Designing a minibinder for a YbjN domain-containing protein

The target is a YbjN domain-containing protein from Schaalia cardiffensis.

Target sequence: MGEQQPEAPEGEAASSEEEPKAPTFTDFTVRPVTIERLGLLFDSFGWKWSLDDDGDIASRWNGHNFYFRMVGAHHDVLSVVGFWKGTPREDQREEVMFRIEEWHRTHLWPTCALREVNGELESLAELNLDVEMGMTDQQLYTQCRCALGTTLEFFDELNEHLGVPESDDEGRDSSES

Starting binder: MSEELRFRAASVLNVIINALMDDKQEVPNLLDYMDKIKEKDPELYEIAINLAKAYLEEHPKEKERALKLIEEAKKER

Predicted starting complex, target first:
Amino acid sequence: MGEQQPEAPEGEAASSEEEPKAPTFTDFTVRPVTIERLGLLFDSFGWKWSLDDDGDIASRWNGHNFYFRMVGAHHDVLSVVGFWKGTPREDQREEVMFRIEEWHRTHLWPTCALREVNGELESLAELNLDVEMGMTDQQLYTQCRCALGTTLEFFDELNEHLGVPESDDEGRDSSES
Amino acid sequence: MSEELRFRAASVLNVIINALMDDKQEVPNLLDYMDKIKEKDPELYEIAINLAKAYLEEHPKEKERALKLIEEAKKER
Repeated sequence: MGEQQPEAPEGEAASSEEEPKAPTFTDFTVRPVTIERLGLLFDSFGWKWSLDDDGDIASRWNGHNFYFRMVGAHHDVLSVVGFWKGTPREDQREEVMFRIEEWHRTHLWPTCALREVNGELESLAELNLDVEMGMTDQQLYTQCRCALGTTLEFFDELNEHLGVPESDDEGRDSSES
Repeated sequence: MSEELRFRAASVLNVIINALMDDKQEVPNLLDYMDKIKEKDPELYEIAINLAKAYLEEHPKEKERALKLIEEAKKER
């Protein structure tokens, strides 16, 4: 999963979580991709999820919010978008932009971005998959794992370089002087 | 048009690379997927194949492994 880059990355996923083993697949039928089908598949993968107000699948991974949506003029594109759990400060804008540019130079996926919403910065990443011709259950599993895994690797880079707090006692106690 | 074709080609490339590099058990399904693309959209197929070839040329060890996996999967069909 972490070996998608054009150059051989050394990102030998140090983030190997003790995940349950991959599901066993016995149905190799290519089927249309729909949110309803994805929800059933996530259940079979053991992945927790919910529907948001727009009817998209929402799922939380390592504290980051991910959304799985069918988009495109004919709902034939599966969009997987993750939002970094941290909130970049304005003085971190250039660092985030540098990390994004470096990621794109060394990785094919995901597409990473920094945007401003209501005066606050947020970083996100998106992987879009053309599913017009449908996919088997196993193809969908592999692609969703890829989207999640590569995005989590990018977010780990952000955590490292922007000093995201571990979980709780963040930020405040670093202001000594 | 041109932007949509570029987007769809990148998506097909992602499927190709994932099967060849990270999930070799999917190579037979990759071949079936590519056959469908070739039948339905030959222009997309050609662009995606050319992108995949360019990627593999920059990764010669992975290219050797990928070609072996593809050949093995073709025997199984």

Every structure and outcome here is a computed prediction, not a laboratory measurement.

Q: Each variant is made from the parent, the best design so far. The starting parent has no reliable placement on the target, so its contacts are unknown. What does p.Arg8Leu/p.Ser11Lys/p.Asn18Gln, in the binder's helix 1, do?

A: It is computed to be unfavorable. Moving a positive charge along the helix and lengthening an amide leave the binder unplaced, with no contacts to explain the result.

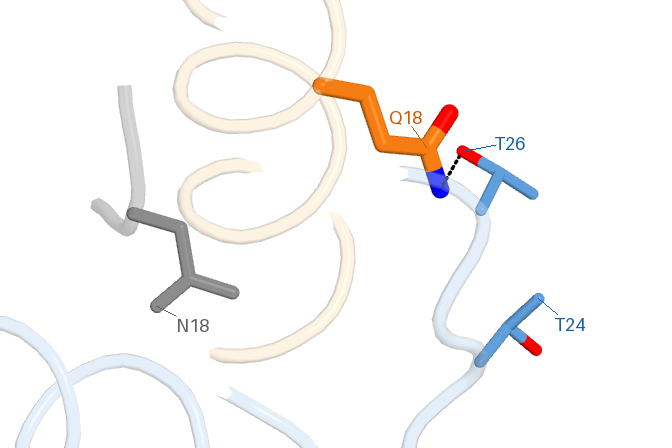
The p.Asn18Gln swap near target Thr24 and Thr26, with the parent laid onto the variant's pose; old side chains are gray, new ones orange and target residues blue. These views use one predicted model apiece and draw its polar contacts as dashes; some don't hold up in repeat predictions, and the text doesn't count them.

Q: What about p.Met21Tyr/p.Tyr55His, which adds a ring to helix 1 and shrinks one in helix 3?

A: This variant is predicted to bind more weakly. Its placement is also uncertain, so the cause is unknown.

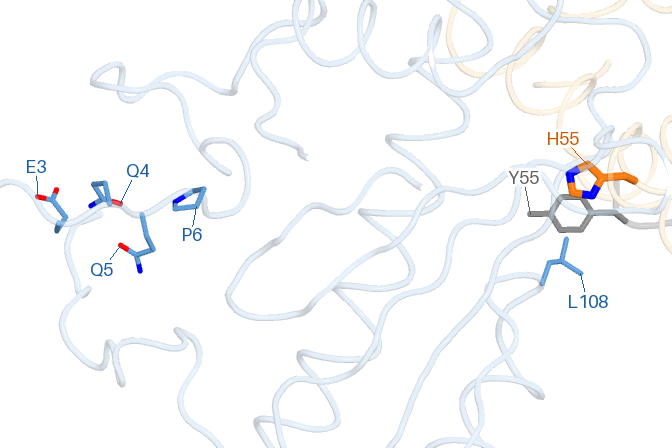
The p.Tyr55His swap with target Glu3, Gln4, Gln5, Pro6 and Leu108.

Q: How does p.Phe7Tyr/p.Glu26Asn/p.Glu58Ile fare, adding a hydroxyl in helix 1 and removing negative charges from helices 2 and 3?

A: The combination is computed to be unfavorable, and again there is no dependable interface to interpret.

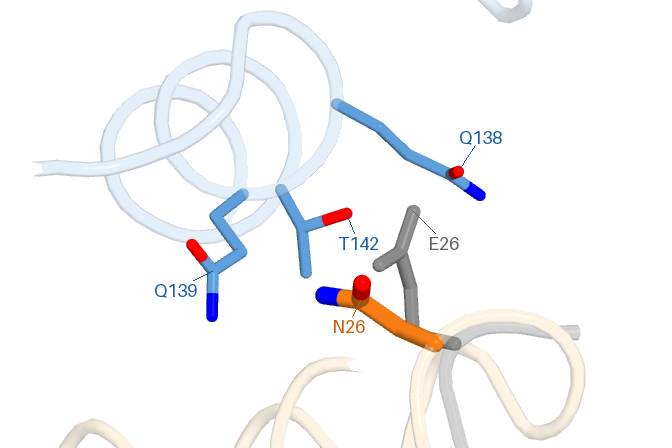
The p.Glu26Asn swap with target Gln138, Gln139 and Thr142.

Q: What follows from p.Arg8Ile/p.Ala10Ser/p.Met21Ile, which puts branched hydrophobic side chains and a small hydroxyl on helix 1?

A: Weaker binding is predicted, still without a settled position. The starting design remains the parent.

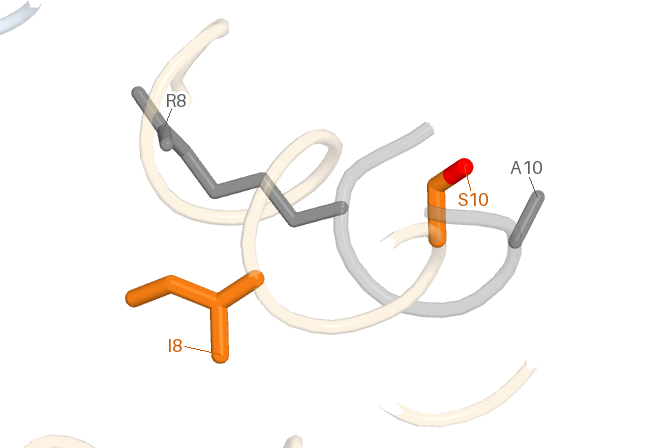
The p.Arg8Ile/p.Ala10Ser swaps, with the parent laid onto the variant's pose and no target residue close enough to draw.

Q: What happens with p.Ala10Lys/p.Asp22Ala, which adds a long, positive side chain to helix 1 and removes an acid from the following loop?

A: It is predicted to bind far more tightly and becomes the parent, now with a defined placement. Binder Lys10 lies against target Trp109 and hydrogen-bonds to the backbone of target Leu108, while binder Ala22 just grazes target Thr142. Lysine may suit this spot because its carbon chain can rest on a ring while its amine reaches a carbonyl. Losing the aspartate may also help, and the two effects cannot be separated.

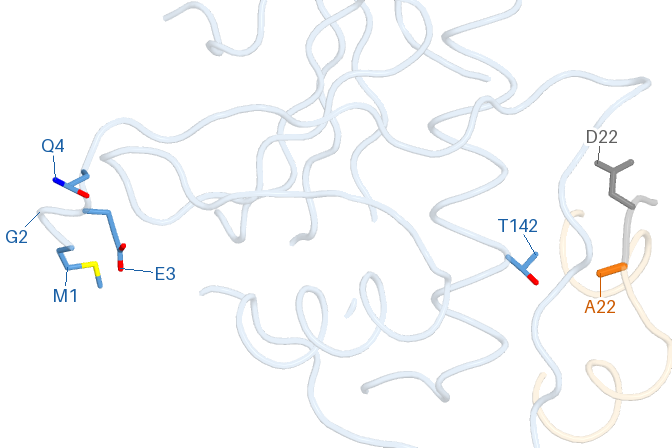
The p.Asp22Ala swap with target Thr142 and the target's Met1 through Gln4.

Q: Binder Leu13, in helix 1, rests on target Trp109 as Lys10 does. What if hydrophobic and charged side chains trade places, in p.Lys10Leu/p.Leu13Lys?

A: The trade is computed to be strongly unfavorable, and the placement becomes uncertain. Leucine cannot make lysine's side-chain hydrogen bond, and a charge at position 13 may spoil a hydrophobic contact.

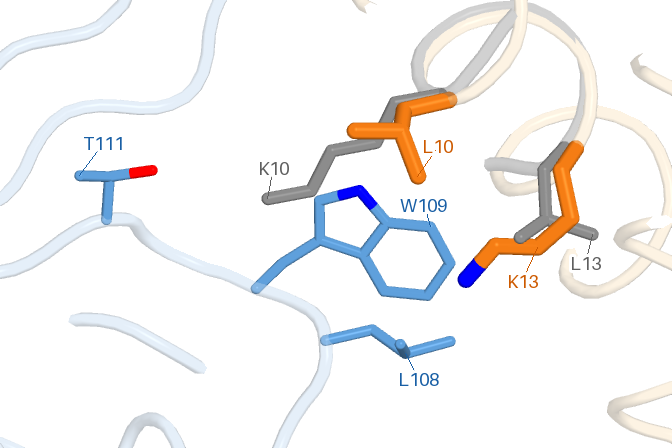
The p.Lys10Leu/p.Leu13Lys swaps, laid onto the parent's pose, with target Leu108, Trp109 and Thr111.

Q: The binder's loop residue Asp23 brushes target Gln138. Glu26, in helix 2, lies against target Gln138 and Thr142, hydrogen-bonding to the latter, and Tyr55, in helix 3, leans on target Leu108. What does p.Asp23Leu/p.Glu26Gln/p.Tyr55Pro do?

A: Predicted binding is much weaker, with no reliable placement. Proline is a plausible culprit, since it removes the ring and tends to break helices, but the other swaps may contribute.

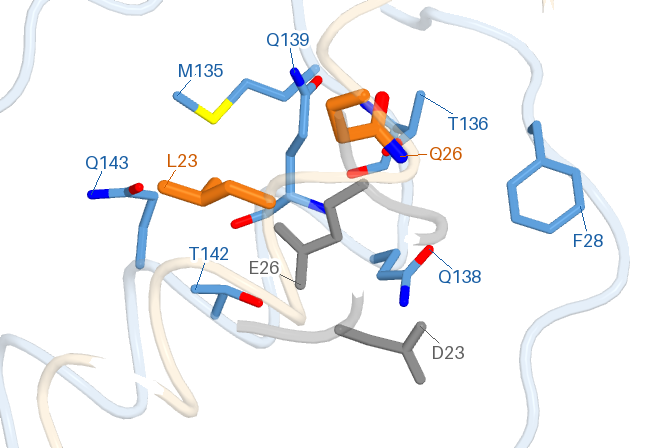
The p.Asp23Leu/p.Glu26Gln swaps, laid onto the parent's pose, near target Gln138, Gln139, Thr142 and Gln143.

Q: Binder Arg8 forms salt bridges with target Asp76, Asp130 and Glu132, while Gln25, in helix 2, only skims target Gln138. How does p.Arg8Ile/p.Gln25Leu fare?

A: It is computed to be highly unfavorable, and the binder loses its defined position. Isoleucine offers an acidic patch no countercharge, so the missing arginine is the likelier cause.

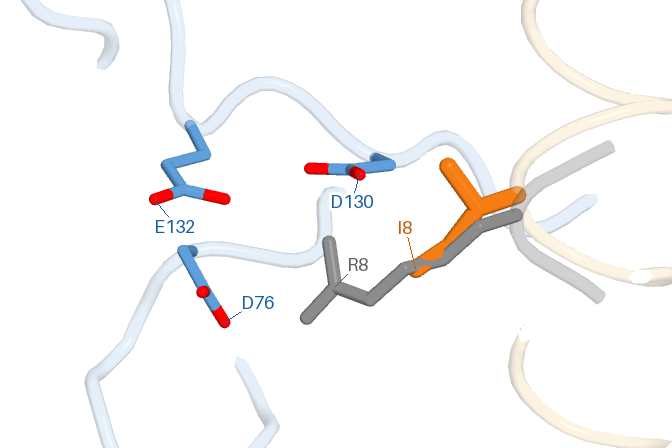
The p.Arg8Ile swap, laid onto the parent's pose, with target Asp76, Asp130 and Glu132.

Q: In helix 2, Glu26 meets target Gln138 and Thr142, and Ile37 lightly touches target Met133. What comes of p.Glu26Gln/p.Ile37Tyr?

A: This variant is predicted to bind far more weakly. Yet binder Gln26 keeps the old contacts, and Tyr37 sits against target Met133 and hydrogen-bonds to target Asp130. The contacts do not explain the loss, which shows that added contacts need not mean a better design.

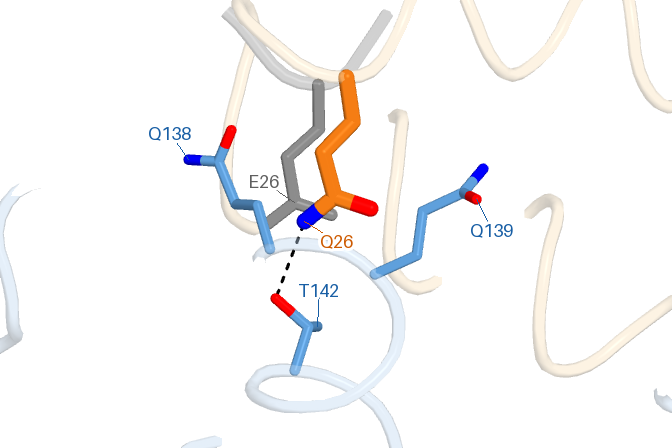
The p.Glu26Gln swap with target Gln138, Gln139 and Thr142.

Q: In helix 1, Phe7 covers target Val77, Asn128, Leu129 and Asp130, and Asn14 touches target Trp109 and Leu129. What about p.Phe7Tyr/p.Asn14Met?

A: Predicted binding is essentially unchanged, so the parent stays. Binder Tyr7 gains a hydrogen bond to target Asn128 but leaves Leu129 and Asp130, while binder Met14 additionally reaches target Leu127 and Ala147. Neighboring contacts with target Asp130 also rearrange, and the gains and losses may cancel.

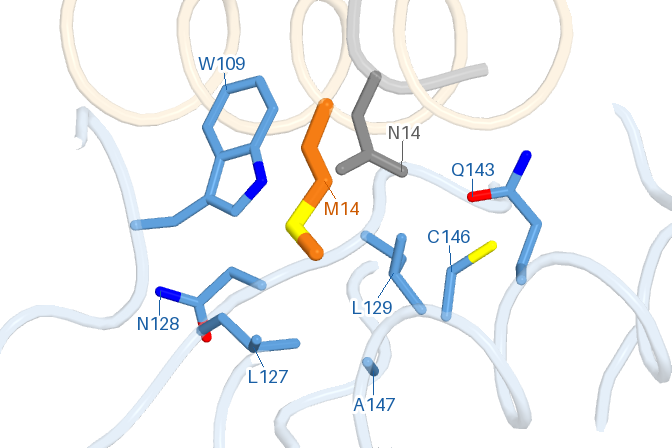
The p.Asn14Met swap near target Trp109, Leu127, Leu129 and Ala147.

Q: A turn along from Phe7, binder Ser11 lies against target Leu129 and Asp130, hydrogen-bonding to the latter's backbone. What happens when both side chains shrink, in p.Phe7His/p.Ser11Ala?

A: The pair is computed to be favorable and is carried forward. Binder His7 trades the ring's packing for a hydrogen bond to target Asn128. Binder Ala11 nestles against target Asn128, Leu129 and Asp130, with a hydrogen bond between its backbone and that of Asp130. Nearby, binder Val12 meets target Asp130, and binder Asn14 leaves target Trp109 for Leu127 and the Asn128 backbone. Alanine may let the helix sit closer to this strand, although some of the same shifts appear in the previous variant, which keeps serine.

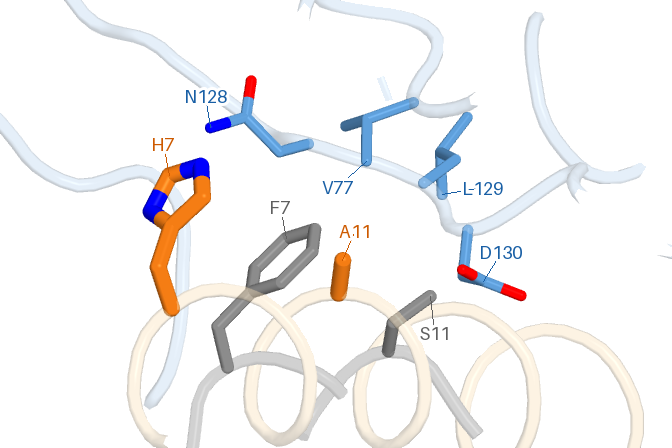
The p.Phe7His/p.Ser11Ala swaps with target Val77, Asn128, Leu129 and Asp130.

Q: Binder Arg8 still faces the acidic patch, and Tyr55 still touches target Leu108. Lys40, in helix 2, pairs with target Glu132 and lies along Met133. What does p.Arg8Glu/p.Lys40Arg/p.Tyr55Asn do?

A: Much weaker binding is predicted, with no trustworthy placement. Position 40 keeps its charge, so repulsion between binder Glu8 and the target's acids is a likelier cause, perhaps along with the lost ring at position 55.

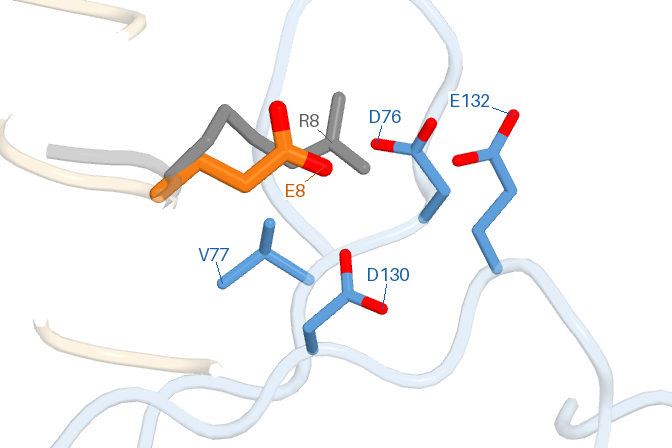
The p.Arg8Glu swap, laid onto the parent's pose, with target Asp76, Val77, Asp130 and Glu132.

Q: In helix 2, Lys24 has no consistent contact with the target, and Leu30 only grazes target Gln139. How does p.Lys24Arg/p.Leu30Gln fare?

A: It is computed to be strongly unfavorable. Contacts at both positions stay as they are and offer no explanation. Possibly the leucine supports the binder's own fold in a way that polar glutamine cannot.

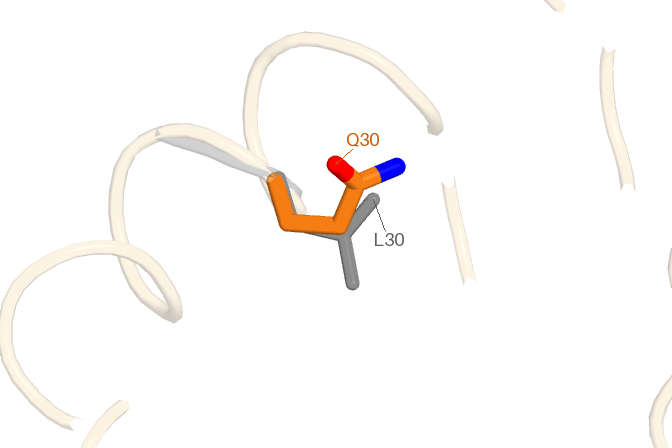
The p.Leu30Gln swap, with no target residue close enough to draw.

Q: Tyr33, in helix 2, hydrogen-bonds to the side chain and backbone of target Asp130, while binder Tyr55 rests on target Leu108. What follows from p.Tyr33Ile/p.Tyr55Asn?

A: The variant is predicted to bind far more weakly. Binder Asn55 still contacts target Leu108, but Ile33 only skims target Met133, Gly134 and Gln139. Losing tyrosine's reach and hydroxyl at position 33 probably matters, though a cost at position 55 cannot be excluded.

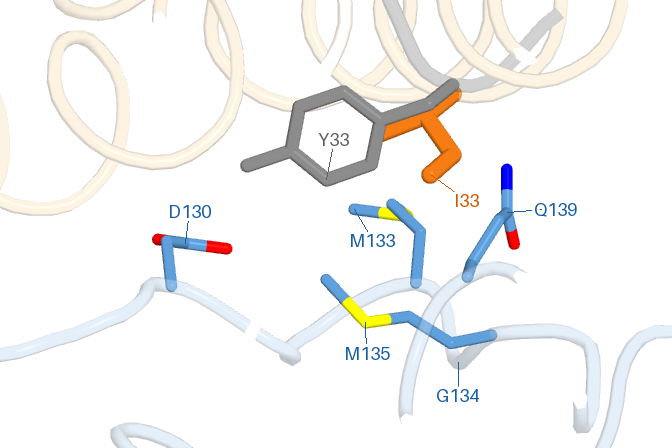
The p.Tyr33Ile swap with target Asp130, Met133, Gly134, Met135 and Gln139.

Q: In helix 1, His7 hydrogen-bonds to target Asn128. Binder Asn18 hydrogen-bonds to target Gln143 and touches Cys146, and binder Ala19 just reaches that same glutamine. What comes of p.His7Phe/p.Asn18Met/p.Ala19Ser?

A: It is predicted to bind more tightly and becomes the parent. The restored Phe7 covers target Val71, Val77 and Asn128. Binder Met18 spreads across target Trp109, Leu127, Leu129, Gln143 and Cys146, and binder Ser19 hydrogen-bonds to target Gln143. Methionine plausibly fills a largely hydrophobic patch while serine takes over asparagine's polar role, but no swap is tested alone. Among other shifts, binder Glu4 gains a hydrogen bond to the backbone of target Ala73, and binder Lys10 loses its bond to target Leu108.

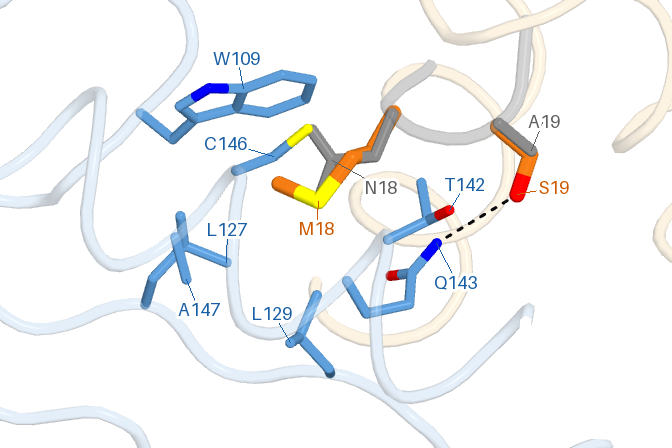
The p.Asn18Met/p.Ala19Ser swaps near target Trp109, Leu127, Leu129, Gln143 and Cys146.

This last variant is the best overall and is predicted to bind far more tightly than the start, with a confidently modelled interface. It carries p.Ala10Lys/p.Ser11Ala/p.Asn18Met/p.Ala19Ser/p.Asp22Ala.

Final binder: MSEELRFRAKAVLNVIIMSLMADKQEVPNLLDYMDKIKEKDPELYEIAINLAKAYLEEHPKEKERALKLIEEAKKER

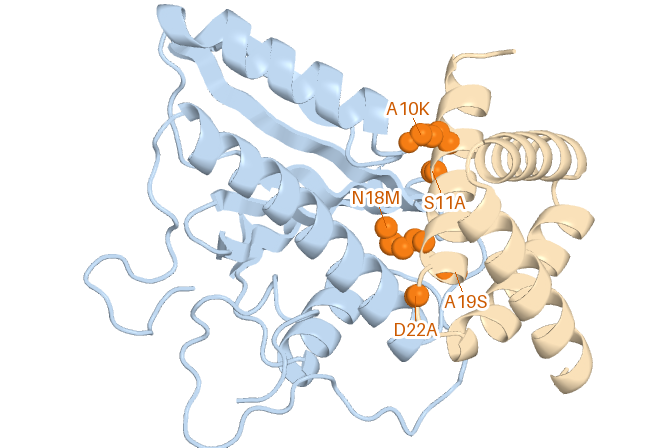
The final complex, with the target pale blue, the binder pale orange and side chains that differ from the start as orange spheres.

The predictions favor a binder whose helix 1 lies along the target strand from Leu127 to Asp130. On that helix, they favor arginine at position 8 facing target Asp76, Asp130 and Glu132, a small residue at 11, and a ring at 7, where some variety is tolerated. A flexible hydrophobic side chain at 18 suits the patch around target Trp109, Leu127 and Leu129, with a small hydroxyl at 19 for target Gln143. Lys10 and Ala22 are worth keeping together, since the defined placement arrives with them, although neither is a steady contact in the final complex.

On the binder's other helices, the favored design has Glu26 at target Gln138 and Thr142, Tyr33 hydrogen-bonding along target Asp130 to Met133, Lys40 at target Glu132, and Tyr55 on target Leu108. The predictions argue against removing or reversing the charge at 8, moving the lysine from 10 to 13, neutralizing Glu26, making Leu30 polar, enlarging Ile37, or replacing Tyr33 or Tyr55. Each of these warnings comes from combined swaps, so the blame on any single position remains an inference.